# Substitutions in a minibinder against a PilZ domain protein

The target is a PilZ domain-containing protein from Myxococcia, and the sequence used here may be just one domain of it.

Target sequence: MPERRKTDPRAIRPEKTDRRCGDRRDSHRLPIEVEVAEGNGPFEKHQGDISIGGMFFEKPLSLPIGASVHLRFTLPGIERTLEVRGEVVEVTNVGGAFTAGTRVRFSDLDVRSELLIARYLDQNRQA

The binder is a helical miniprotein of 89 residues.

Starting sequence: HLPPLPETAAAALPVLIAMMRAYLAGRAPATYEYYDYQGRLLKQVARSRRPFRRAEREIARLARKYDSIFLYTMLRILRRKRRQAEREQ

Structure prediction before any mutation:
Amino acid sequence: MPERRKTDPRAIRPEKTDRRCGDRRDSHRLPIEVEVAEGNGPFEKHQGDISIGGMFFEKPLSLPIGASVHLRFTLPGIERTLEVRGEVVEVTNVGGAFTAGTRVRFSDLDVRSELLIARYLDQNRQA
Amino acid sequence: HLPPLPETAAAALPVLIAMMRAYLAGRAPATYEYYDYQGRLLKQVARSRRPFRRAEREIARLARKYDSIFLYTMLRILRRKRRQAEREQ
Repeated sequence: MPERRKTDPRAIRPEKTDRRCGDRRDSHRLPIEVEVAEGNGPFEKHQGDISIGGMFFEKPLSLPIGASVHLRFTLPGIERTLEVRGEVVEVTNVGGAFTAGTRVRFSDLDVRSELLIARYLDQNRQA
Repeated sequence: HLPPLPETAAAALPVLIAMMRAYLAGRAPATYEYYDYQGRLLKQVARSRRPFRRAEREIARLARKYDSIFLYTMLRILRRKRRQAEREQ
């Protein structure tokens, strides 16, 4: 399907991506500690993971989808602290077999920060 | 002419930053600037007046050669910026 399958502008390819849904984000994530702040509140540390398009962290926030948060983290091995905004795309409150947490997409990532994240992911996939 | 691209992903960054800076500064790069992983300038090379589309094709070729998330991300950013510039006309 020309309008959706290749470089899906909606960030999803269906058919040849049976193991990939939004799929380079899903297949390539690395653990990271992230500080998260809501509005003008304090930054609080959480464990999570990072991909090129966003982060997940193990704190289910009481925020609606589309809400903005501040993210602050240091990429291991790059020695740079990044502060960026994330937009909430999913909140999981279920415990037990599922990790409760919040998934955000990056909403104001500048070019340099985007390339640093890409470098971090590259270095740790093949190192 | 451009120097050959280094064979490791760590050494590719200076060339790609140089191409990105030239692209974002205008249509024809004045010089190629090589930077380390911390963004410090290492080297400047004789400029090329080749079109930006040639630069994008080279980045695409290198992205496939090294199977590099960084190079694919750089290419996506450059294409996005070019399309934005064309719409702002």

The site centers on a target helix running from Val111 to Gln123. Its exposed face mixes nonpolar side chains (Val111, Leu115, Ala118) with charged ones (Glu114, Arg119, Asp122). At the start, the binder lays Ile69, Phe70, Thr73, Met74 and Ile77 of its fourth helix along this face, while its Arg76 and Arg80 form salt bridges with target Glu114.

All structures and binding effects described here are computed by a model, not measured. Each candidate is made from, and compared with, the working design, which is the best one up to that point.

## Arginines in place of Gln38 and Thr73

The first candidate carries arginine in place of both Gln38, in helix 2, and Thr73, in helix 4. The predicted effect is negative, and the pair is dropped. Gln38 has no stable contact with the target, whereas Thr73 rests against target Glu114 and Ala118. With both arginines present, the model cannot place the binder reliably. A long, charged side chain may not fit where threonine does, but neither substitution is tested alone.

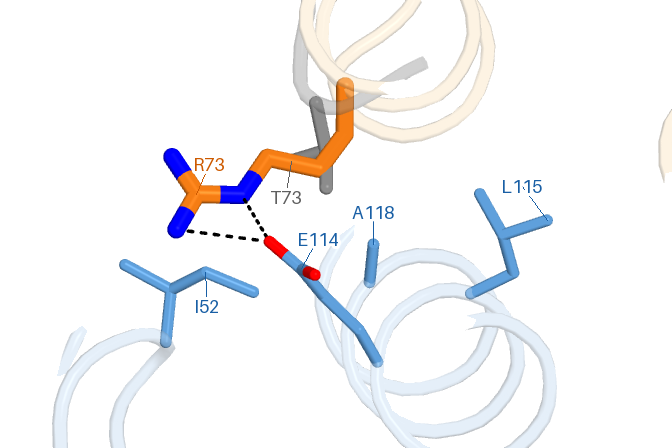
Arginine in place of binder Thr73, near target Glu114, Leu115 and Ala118, with the old side chain gray, the new one orange and target residues blue. Only one of the repeated predictions is pictured each time, with dashes for its possible hydrogen bonds; the discussion ignores those that don't recur across predictions.

## Glycine in place of Ala30

Glycine in place of Ala30, in the loop before helix 2, is expected to help, and this becomes the working design. The alanine makes no lasting contact, and the glycine only grazes target Arg80. The binder shifts, however, bringing its Leu5 against target Val111 and its Met19 against Leu115, while its Tyr23 gains a hydrogen bond to Asp122. Glycine's extra backbone freedom may permit this new seating.

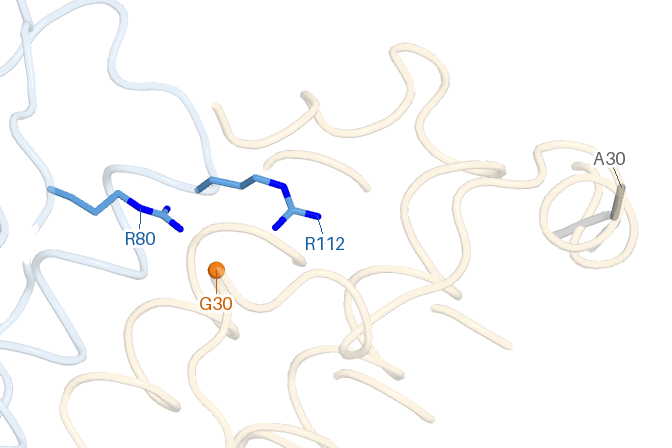
Glycine in place of binder Ala30, near target Arg80 and Arg112, with the old binder overlaid on the new pose.

## Phenylalanine in place of Leu5, tryptophan in place of Tyr35

This candidate has phenylalanine in place of Leu5, in the N-terminal loop, and tryptophan in place of Tyr35, in helix 2. It scores far above the working design, and both substitutions are carried forward.

Position 5 gives up its contact with target Val111. Position 35, previously unengaged, now lies against target Leu116 and Arg119, and a broad indole ring suits both a leucine and the flat end of an arginine. As the pose shifts, binder Tyr23, Tyr32 and Asp36 reach target Gln123, Arg80 and Arg112 respectively, while binder Met19 and Thr73 leave Leu115. The contacts point to the tryptophan, though this candidate cannot separate the two substitutions.

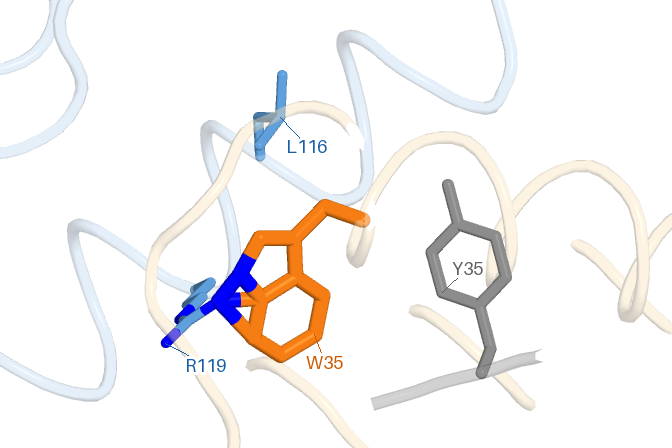
Tryptophan in place of binder Tyr35, with target Leu116 and Arg119.

## Alanine in place of Pro51

Alanine in place of Pro51, in helix 3, leaves predicted binding about the same and is not kept. Neither residue holds a contact with the target, which is consistent with the lack of effect.

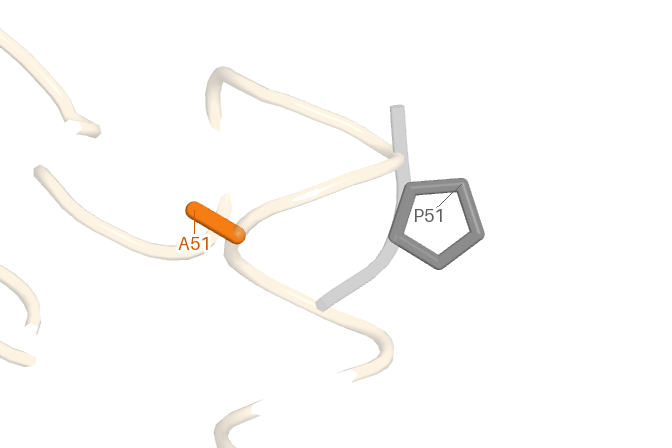
Alanine in place of binder Pro51, with no target residue near enough to be drawn.

## Glutamate in place of Asp36

With glutamate in place of Asp36, in helix 2, the candidate scores level with the working design, and aspartate stays. Aspartate both packs against target Arg112 and forms a salt bridge with it, while glutamate keeps only the bridge. The flexible arginine can apparently meet a carboxylate at either length.

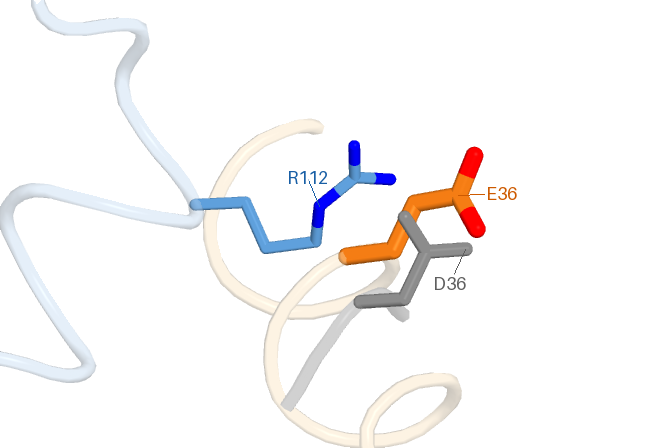
Glutamate in place of binder Asp36, with target Arg112.

## Arginine in place of Leu42

Arginine in place of Leu42, in helix 2, makes the candidate far less likely to bind, by the model, and is rejected. The leucine lies against target Leu115, a nonpolar pairing that the arginine does not reproduce. The binder moves, pulling its Tyr23 from target Arg119 and Gln123 and its Tyr32 from target Arg80, despite a new salt bridge from binder Asp67 to target Arg25. Leucine's fit seems to help set the whole pose.

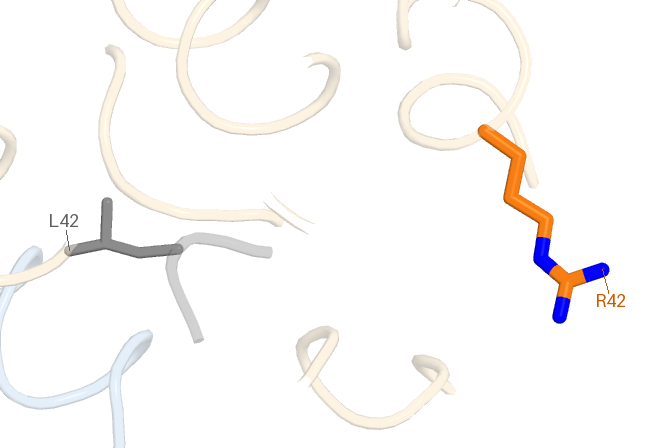
Arginine in place of binder Leu42, with no target residue in range.

## Phenylalanine in place of Ile69

Phenylalanine in place of Ile69, at the start of helix 4, is expected to hurt, so isoleucine remains. The isoleucine nestles among target Arg25, His28, Ala118, Leu121 and Asp122, with a backbone hydrogen bond to the last. The ring keeps all of these and adds Arg24 and Arg125. Binder Met74 also gains target Leu115, but binder Phe70 loses Ala118. The extra bulk may displace the helix slightly, a reminder that touching more residues need not mean fitting better.

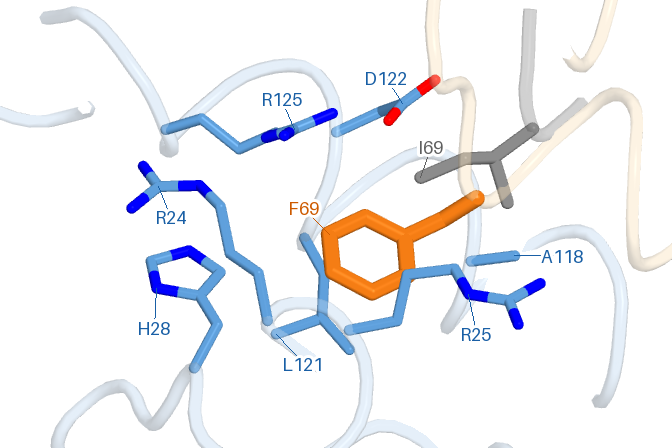
Phenylalanine in place of binder Ile69, among target Arg24, Arg25, His28, Ala118, Leu121, Asp122 and Arg125.

## Glutamine in place of Lys43

The predicted effect of glutamine in place of Lys43, in helix 2, is neutral, and lysine is retained. Both side chains rest on target Val111, so the contact probably depends on their methylene groups and not on lysine's charge.

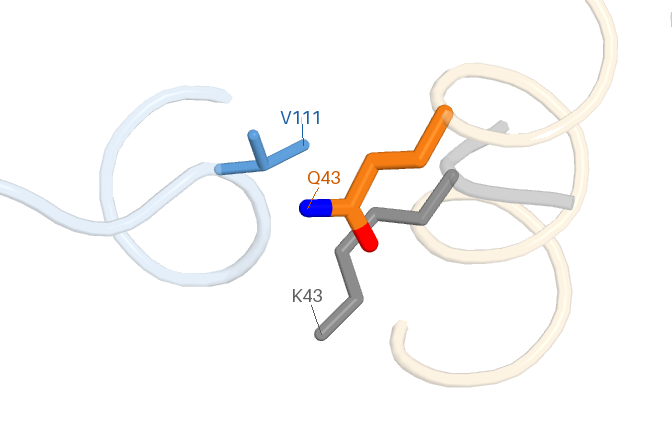
Glutamine in place of binder Lys43, with target Val111.

## Tyrosine in place of Trp35, leucine in place of Lys81

Tyrosine in place of Trp35, combined with leucine in place of Lys81 in helix 4, scores far below the working design. Neither is kept. Position 35 leaves target Leu116 and Arg119, instead touching and hydrogen bonding to Arg112. Position 81 loses a faint contact with target Val111. In the altered pose, binder Tyr23 comes off target Arg119 and Gln123, and binder Asp36 no longer packs against Arg112. The larger local change is at position 35, although the pairing leaves the cause open.

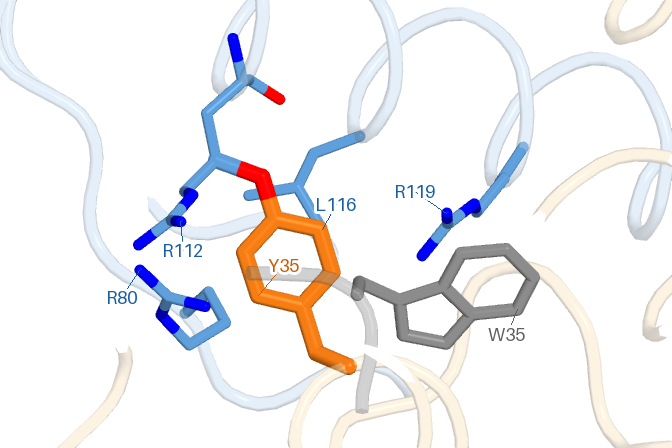
Tyrosine in place of binder Trp35, with target Arg80, Arg112, Leu116 and Arg119.

## Valine in place of Leu42

For valine in place of Leu42, the predicted effect is negative, and the working design stands. Valine is nonpolar but shorter, and it loses target Leu115. The binder slides so that its Pro3, Phe5 and Met19 meet target Arg112, Val111 and Leu115, while its Trp35 parts from Leu116 and Arg119 and its Tyr23 from Gln123. Taken with the arginine result, this suggests that position 42 needs leucine's reach as well as its nonpolar character.

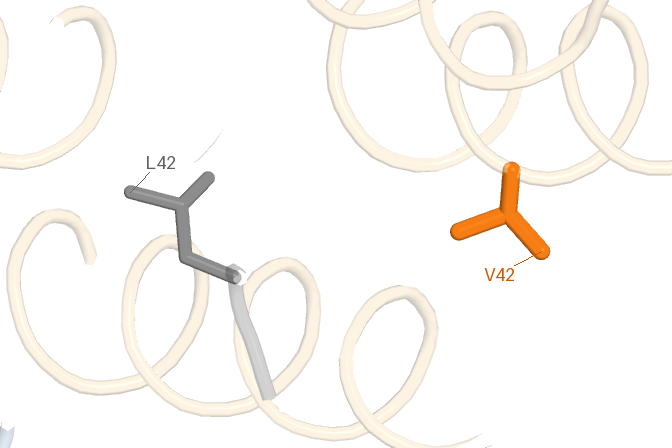
Valine in place of binder Leu42, with no target residue close enough to appear.

## Arginine in place of Lys81

Arginine in place of Lys81 is expected to make little difference and is not adopted. Each of these long, positive side chains merely brushes target Val111, leaving the interface much as it was.

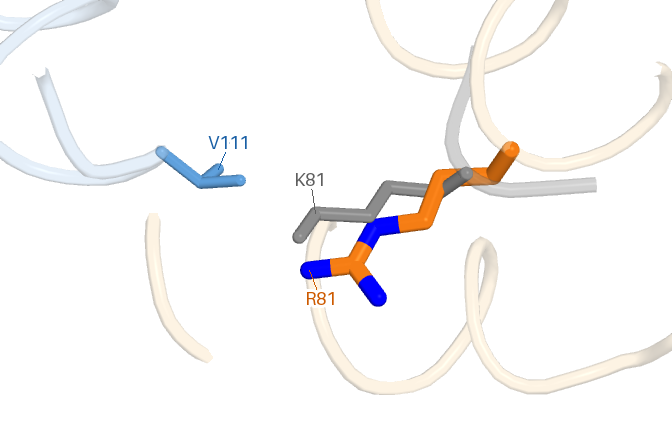
Arginine in place of binder Lys81, with target Val111.

## Phenylalanine in place of Tyr32, tyrosine in place of Trp35

With phenylalanine in place of Tyr32 and tyrosine in place of Trp35, both in helix 2, the candidate is less likely to bind, by the model, and is set aside. Tyr32 lies against target Arg80 and Leu116 and hydrogen bonds to Arg112, while Trp35 covers Leu116 and Arg119. Neither replacement stays in contact. The salt bridge from binder Asp36 to target Arg112 also breaks, as the binder's N-terminal residues move onto Arg112 and Val111. This pair cannot show whether the Tyr32 hydroxyl itself matters.

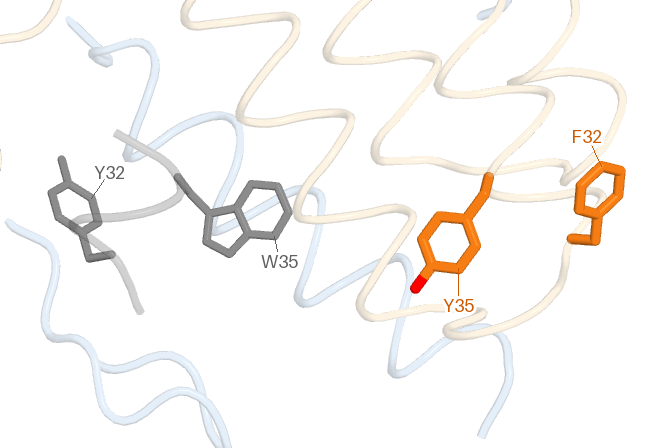
Phenylalanine in place of binder Tyr32 and tyrosine in place of Trp35, with no target residue in range.

## Tyrosine in place of Trp35

On its own, tyrosine in place of Trp35 is expected to hurt greatly, so tryptophan stays. The smaller ring loses target Leu116 and Arg119. The pose changes too: binder Tyr23, Tyr32 and Asp36 lose their packing against target Gln123, Arg80 and Arg112, the very contacts that arrived with the tryptophan. Because Phe5 is still present, this candidate isolates Trp35, which appears to anchor helix 2. The same substitution could account for both paired losses above.

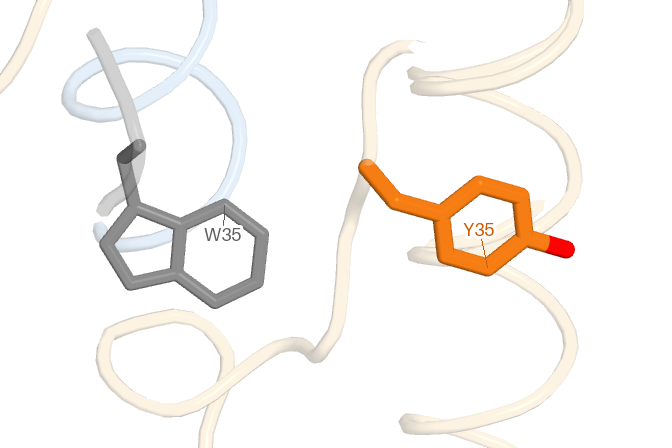
Tyrosine in place of binder Trp35, with no target residue near enough to be drawn.

## Phenylalanine in place of Tyr72

A candidate with phenylalanine in place of Tyr72, in helix 4, scores about the same as the working design, which is unchanged. Either ring lies against target Arg25, so the hydroxyl seems dispensable.

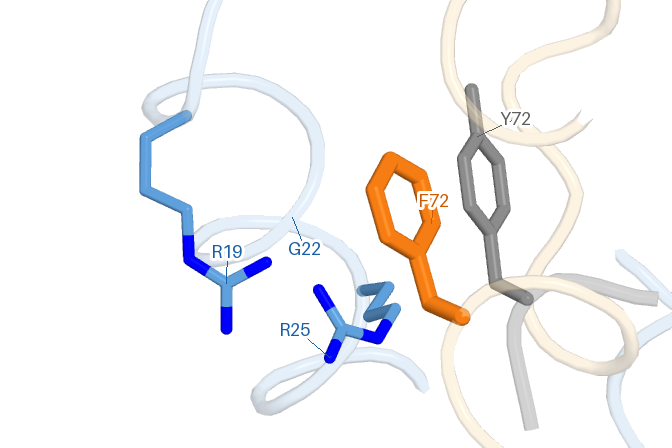
Phenylalanine in place of binder Tyr72, with target Arg19, Gly22 and Arg25.

## Histidine in place of Phe70

Histidine in place of Phe70, in helix 4, has no clear predicted effect and is not carried forward. Phenylalanine touches target Leu115, Ala118, Arg119 and Asp122, whereas the smaller, more polar ring keeps only Leu115 and Asp122. The contacts do not explain why that loss is tolerated.

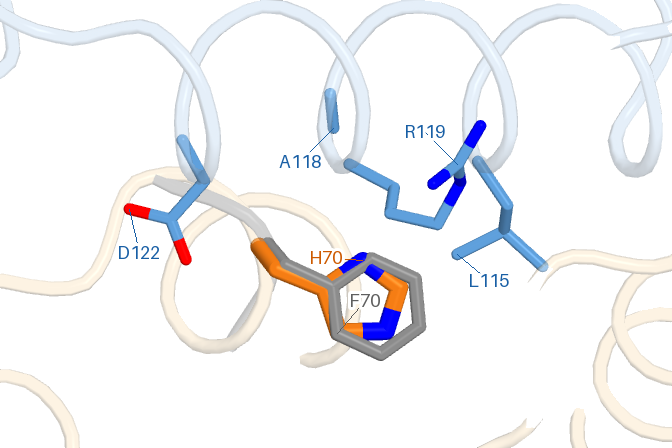
Histidine in place of binder Phe70, with target Leu115, Ala118, Arg119 and Asp122.

## Leucine in place of Arg76, threonine in place of Ile77

Leucine in place of Arg76 and threonine in place of Ile77, neighbors in helix 4, have a strongly negative predicted effect and are discarded. Arg76 forms a salt bridge with target Glu114, despite lying near the like-charged target Arg25, and leucine makes no stable contact. Ile77 spans target Val111, Glu114 and Leu115, while threonine reaches only Val111. A charge pair and nonpolar packing vanish together, so either or both may be responsible.

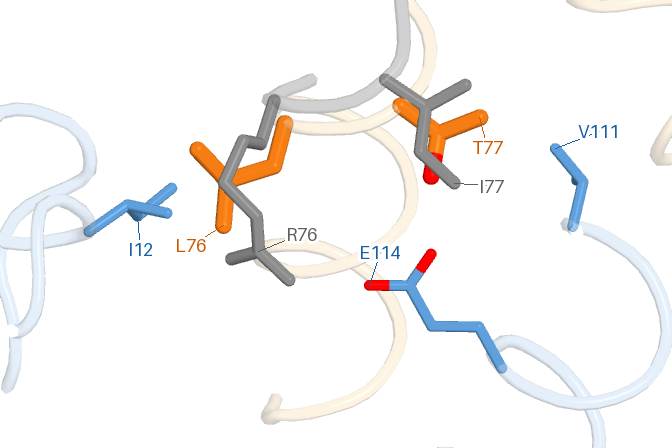
Leucine in place of binder Arg76 and threonine in place of Ile77, with target Ile12, Val111 and Glu114.

## Phenylalanine in place of Leu71

Phenylalanine in place of Leu71, in helix 4, scores above the working design and takes over that role. Neither residue holds a contact with the target. Elsewhere, binder Tyr23 loses target Gln123, and binder Ile69 loses target His28 and Ala118, so the contacts do not account for the gain. Better packing within the binder is one possibility.

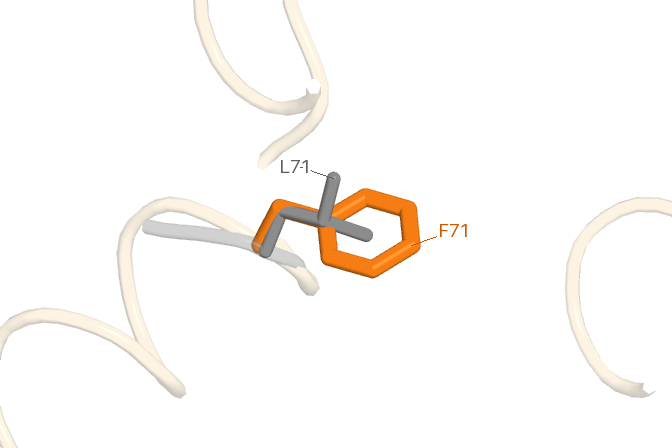
Phenylalanine in place of binder Leu71, with no target residue in range.

## The resulting design

This last candidate is the best overall, carrying Phe5, Gly30, Trp35 and Phe71. It is far more likely to bind than the starting design, by the model, and its interface is predicted with confidence.

Final sequence: HLPPFPETAAAALPVLIAMMRAYLAGRAPGTYEYWDYQGRLLKQVARSRRPFRRAEREIARLARKYDSIFFYTMLRILRRKRRQAEREQ

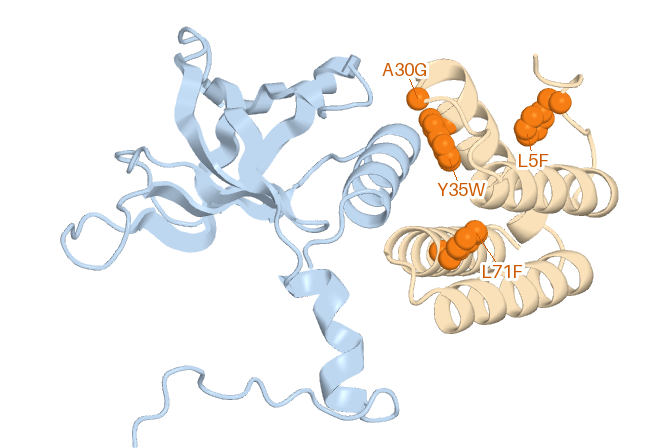
The whole final complex, with the target pale blue, the binder pale orange and the side chains that differ from the start as orange spheres.

## What the target wants from a binder

The predictions favor a binder that holds the target's Val111 to Gln123 helix from two sides. On one, binder helix 4 supplies a compact aliphatic residue at 69 beside target Leu121, a small one at 73 over Ala118, and a nonpolar one at 77 across Val111 and Leu115. Rings at 70 and 72 tolerate some variation. Binder arginines 76 and 80 pair with target Glu114, binder Asp67 pairs with target Arg24 and Arg125, and binder Tyr23, Ser68 and the backbone of Ile69 hydrogen bond to target Asp122.

On the other side, the clearest predicted preference is for tryptophan at binder position 35, covering target Leu115, Leu116 and Arg119. It is supported by Tyr32 and by either acidic residue at 36, near target Arg112. Glycine at 30, leucine at 42 and phenylalanine at 71 are also favored, although none holds a steady contact in the final complex.

The predictions argue against tyrosine at 35, a shorter or charged side chain at 42, and a bulky ring at 69. They also disfavor introducing arginines at 38 and 73 together, or giving up Arg76 and Ile77 together.